Student: The target is the chemotaxis protein CheX from Hydrogenimonas: MKRARLNELLQTAMMEVFSQTFGLELQPCEAPPAEDGYTAEIPFSDGRESFSAAVWVQKPILRRLANLLLFEEDPDEETLRDLTSELANFIVGHAKMAASDKNLPYSIETPRFSGIKPLEQSDRTLLYEFENQCVALQIKGLNG

The starting nanobody, numbered sequentially along its chain, is: EVQLVESGGGLVQAGGSLRLSCVASGITGDLTAMAWYRQPPGNERDWVATILTGMTKYADSVKGRFTVSRDNAKNTLYLQMNSLEPEDTATYYCWDFIRKIWGQGTLVTVSS

Every structure and effect here comes from a computed prediction of the interface, not from measurement.

What does L31->I + K57->R do in the binder?

Tutor: Predicted affinity rises, making this the running best. In CDR2, R57 keeps lysine's contact with target L70 and adds a salt bridge to E72 and a hydrogen bond to T79. Position 31 has no stable contact before or after, so arginine's branched, charged tip is the likelier cause, though the mutations aren't separated.

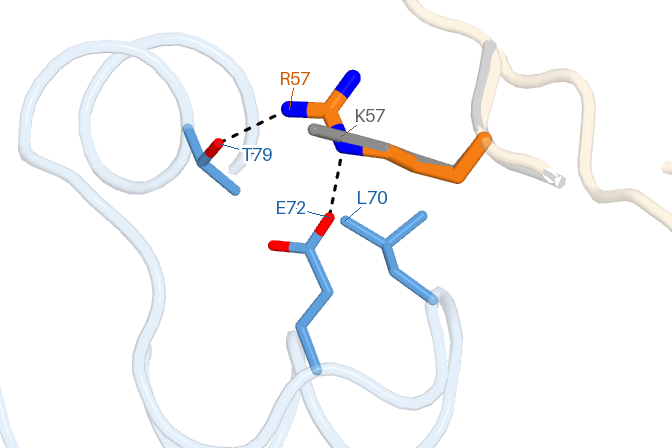
Binder K57->R beside target L70, E72 and T79, with the old side chain gray, the new one orange and target residues blue. Only one of the repeated predictions is pictured each time, with dashes for its possible hydrogen bonds; the description keeps to bonds found in a majority of the models.

Student: Keeping both mutations, what about M55->G + F97->S + R99->W?

Tutor: Predicted affinity falls sharply. M55 lies against target L70, T79, D82, L83 and E86, whereas glycine only grazes D82. In CDR3, S97 keeps target F90 but loses L69, while W99 still meets M97. Losing two large nonpolar side chains probably leaves gaps.

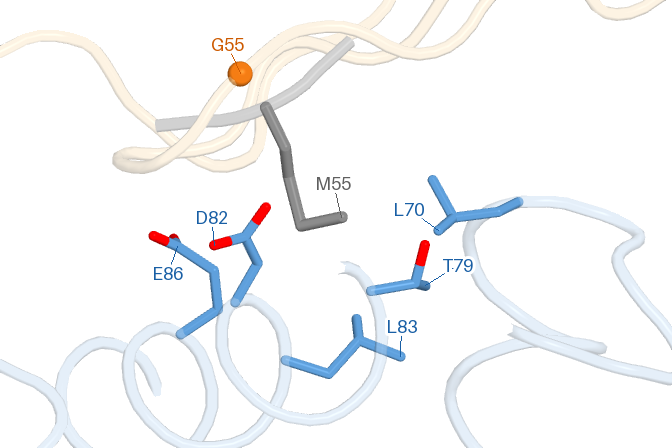
M55->G beside target L70, T79, D82, L83 and E86.

Student: And T50->V + T53->N + K100->D?

Tutor: This variant brings a large fall in predicted affinity. Valine lacks the hydroxyl that T50 offers the backbone of target L69. N53 still bonds to target E86, but loses its backbone bond there and the bond to N89. D100 lets go of target Q20. Any of these could matter.

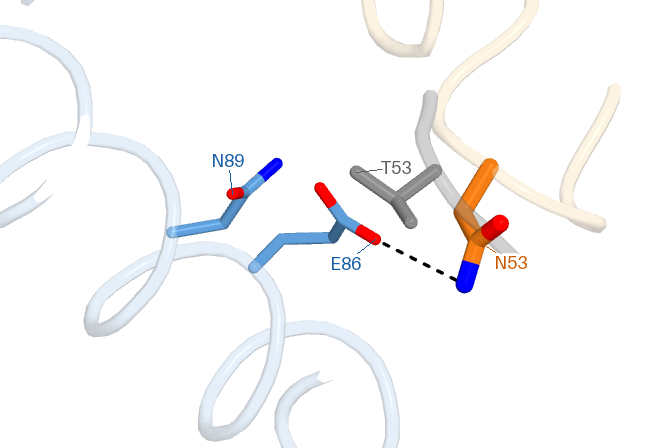
T53->N with target E86 and N89.

Student: How does G54->F + R99->S fare?

Tutor: Predicted affinity is about unchanged, so the running best stays. F54 keeps the backbone bond to target E86 and spreads over D82, S85, E86, T110 and P111. However, S99 leaves target M97, and binder M55 loses T79 and E86. Gains and losses may cancel.

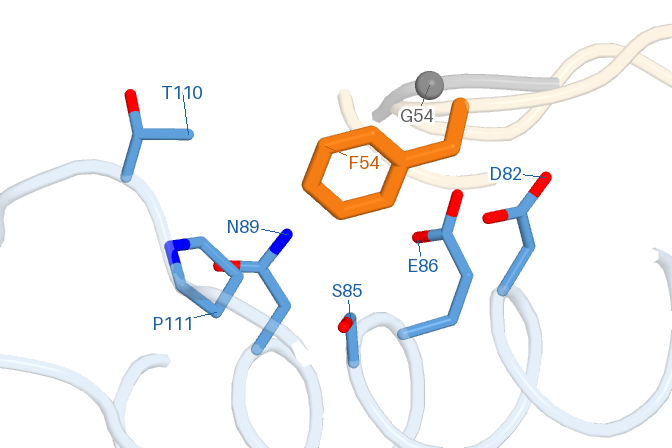
G54->F among target D82, S85, E86, N89, T110 and P111.

Student: What happens with R57->Y + R99->D?

Tutor: Predicted affinity falls. Y57 touches target L70 and T79 and hydrogen-bonds to D82, but a neutral ring cannot replace the salt bridge to E72. The short D99 hardly reaches target M97, which may add to the cost.

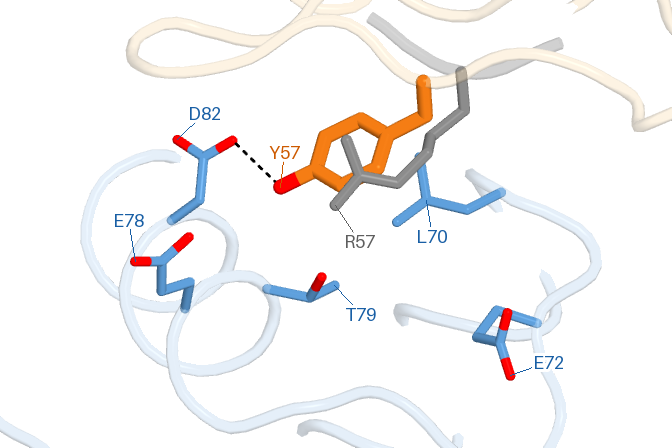
R57->Y near target L70, E72, T79 and D82.

Student: What about T53->N + R99->I?

Tutor: There is a steep fall in predicted affinity. N53 again loses its backbone bond to target E86 and its bond to N89. I99 still touches target M97, although binder I98 no longer does. The repeated pattern suggests that threonine's compact hydroxyl fits this polar spot better than a longer amide.

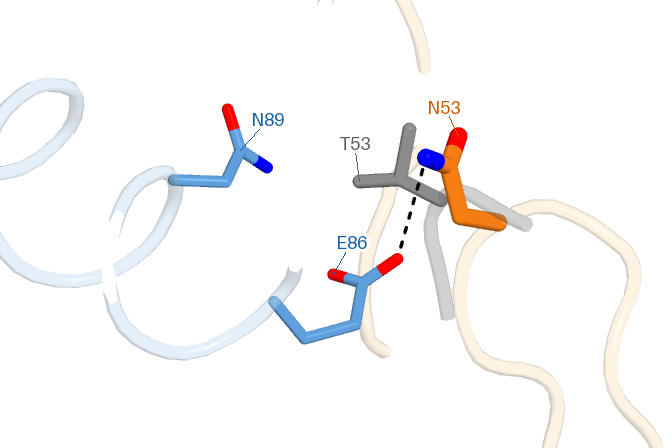
T53->N next to target E86 and N89.

Student: And L52->A + R57->Q?

Tutor: Predicted affinity drops far below the running best. A52 still touches target E86, but Q57 retains only L70, losing the links to E72 and T79. That suggests again that arginine's charge and reach matter, though shrinking residue 52 may contribute.

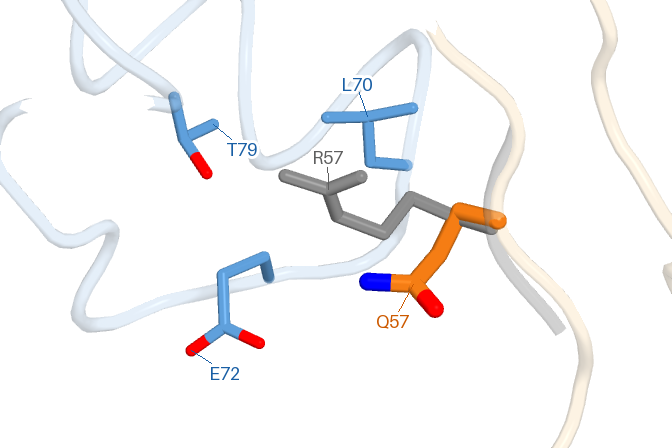
R57->Q with target L70, E72 and T79.

Student: What comes of L52->I + F97->W?

Tutor: It lowers predicted affinity. Both residues touch more of the target: I52 adds D82 and L83, and W97 adds T21 and L68. Meanwhile binder G54 loses its bond to E86, and M55 loses L83 and E86. The new shapes may gain contacts by displacing useful ones.

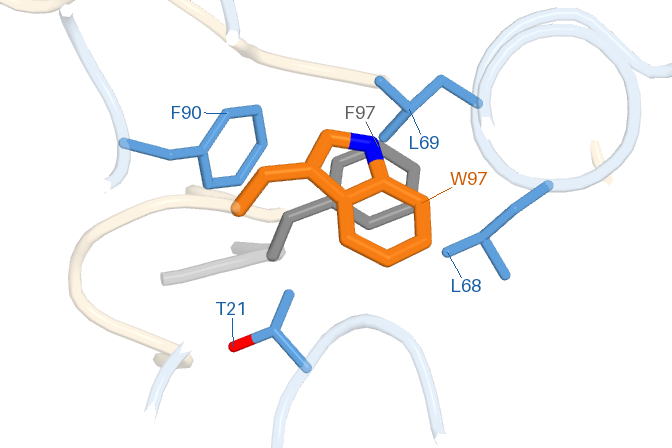
F97->W among target T21, L68, L69 and F90.

Student: How about T50->Y + R99->K?

Tutor: Predicted affinity falls a long way. K99 preserves the contact with target M97, but Y50 loses both the hydrogen bond and the packing with L69. Binder W47 also parts from target L70, so the ring may be too bulky here.

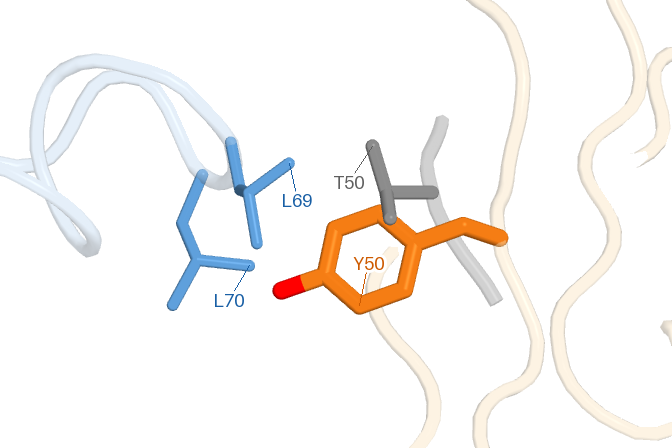
T50->Y beside target L69 and L70.

Student: And L52->K + I98->K?

Tutor: The fall in predicted affinity is large. This variant cannot be placed reliably, so its contacts are unknown. In the running best, L52 touches target E86, and I98 rests on F90 and M97. Burying a charge against that nonpolar pair could be costly.

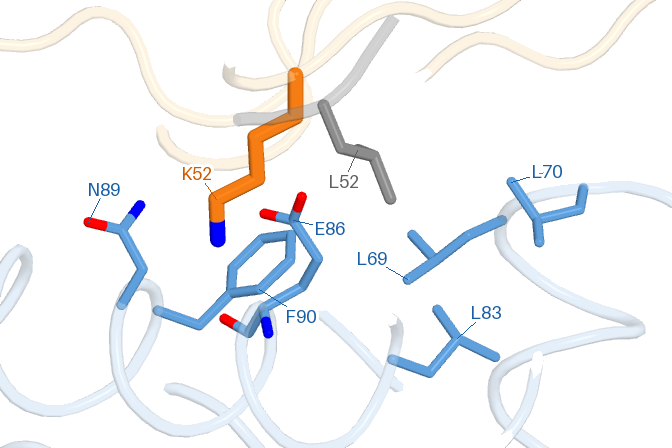
L52->K, overlaid on the running best's pose, near target L69, L70, L83, E86, N89 and F90.

Student: What does R57->Y + F97->Q give?

Tutor: Predicted affinity falls heavily. Y57 again trades the salt bridge with target E72 for a bond to D82. Q97 keeps F90 but loses L69, and binder T50's bond to L69 goes too. The drop exceeds that of the earlier Y57 variant, hinting that F97's ring matters, although the two also differ at 99.

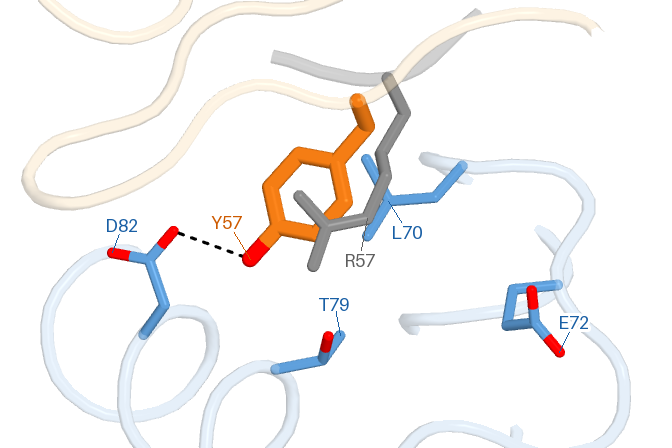
R57->Y alongside target L70, E72, T79 and D82.

Student: What about T50->S + G54->N + F97->G?

Tutor: Predicted affinity ends up much lower. S50 keeps the bond to target L69, and N54 the backbone bond to E86. But serine no longer nestles against L69 and L70, and G97 exchanges the ring's contacts with L69 and F90 for a backbone bond to T21. Hydrogen bonds alone seem insufficient on this nonpolar patch.

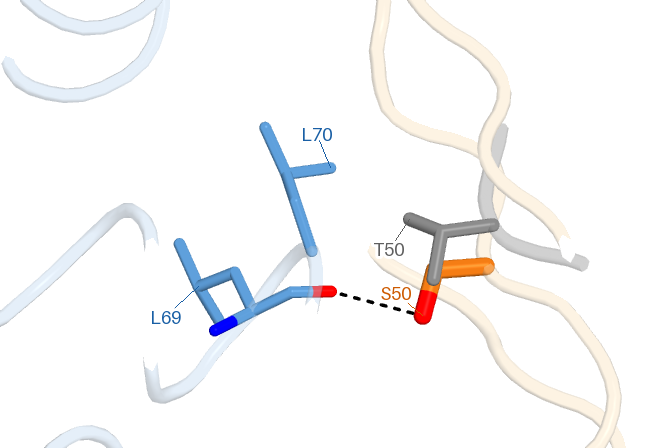
T50->S with target L69 and L70.

Student: And T50->A + I98->L + R99->Y?

Tutor: These mutations cut predicted affinity sharply. A50 loses the hydrogen bond and only brushes target L69 and L70. L98 swaps target F90 for H94, while both it and Y99 touch M97. The loosened hold on the leucines and F90 is a plausible cause.

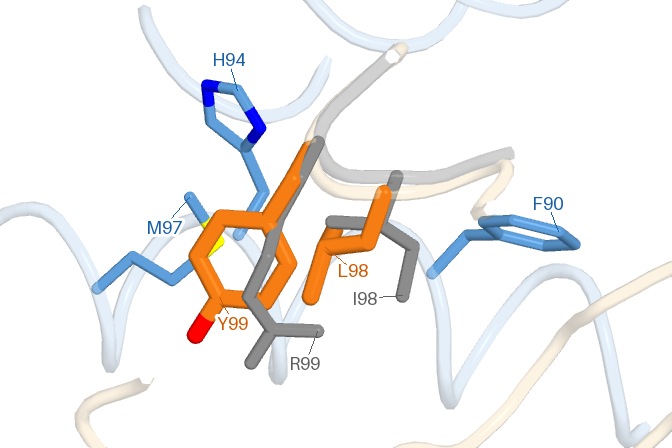
I98->L + R99->Y near target F90, H94 and M97.

Student: How does G54->F + Y58->E + K100->R fare?

Tutor: Predicted affinity rises, and this becomes the running best. F54 again covers target D82, S85, E86, T110 and P111, where glycine offers only the backbone bond to E86. R100 keeps lysine's contact with target Q20 and adds a hydrogen bond to its backbone. Neither residue at 58 makes a lasting contact. Since F54 brings no net gain alongside S99, no single mutation can take the credit.

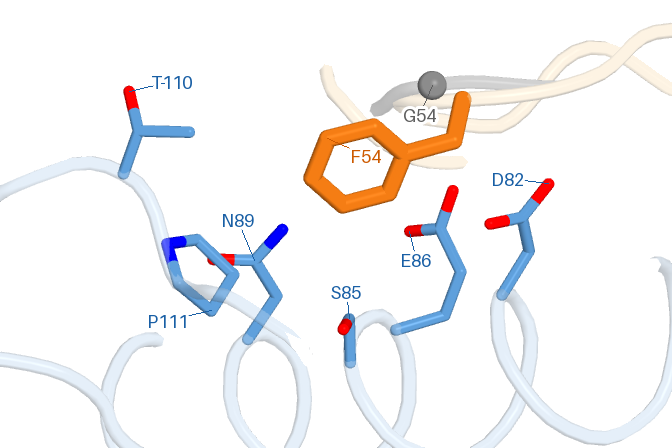
G54->F beside target D82, S85, E86, N89, T110 and P111.

Student: From there, what about T50->D + R100->K?

Tutor: Predicted affinity falls steeply, and the modelled placement is too uncertain to read contacts from. Lysine at 100 is tolerated in earlier designs, so suspicion rests on D50, which would put a charge against target L69 and L70.

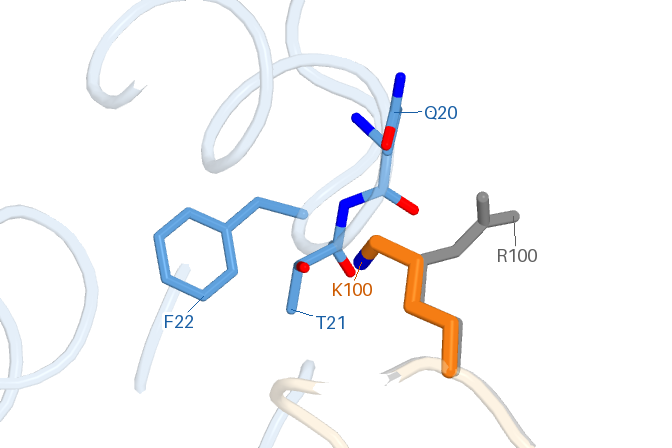
R100->K, overlaid on the running best's pose, near target Q20, T21 and F22.

Student: Which design is best overall?

Tutor: The one carrying L31->I + G54->F + K57->R + Y58->E + K100->R, with higher predicted affinity than the start and a confidently modelled interface: EVQLVESGGGLVQAGGSLRLSCVASGITGDITAMAWYRQPPGNERDWVATILTFMTREADSVKGRFTVSRDNAKNTLYLQMNSLEPEDTATYYCWDFIRRIWGQGTLVTVSS

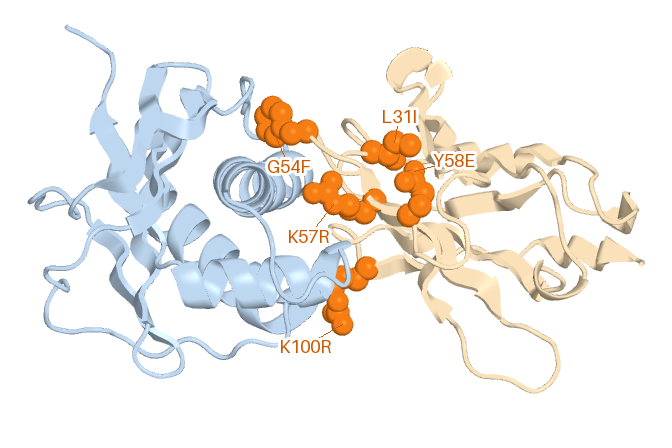
The final complex, with the target pale blue, the binder pale orange and the mutated side chains as orange spheres.

Student: So what does this target want from a binder?

Tutor: The predictions favor nonpolar cover for target L69, L70, F90 and M97, supplied by binder W47, L52, M55, F97 and I98. They favor threonine at 50, which both packs and hydrogen-bonds, and at 53, which links target E86 and N89. Arginine suits 57, pairing with target E72. Phenylalanine at 54 and arginine at 100 belong to the favored combination, while 31 and 58 have no clear role.

Because the mutations come in groups, each preference is an inference. Still, the predictions argue against replacing either threonine, removing the charge at 57, shrinking 55 or 97, or placing charges against the nonpolar patch. Extra contacts are no sure gain when they displace existing ones.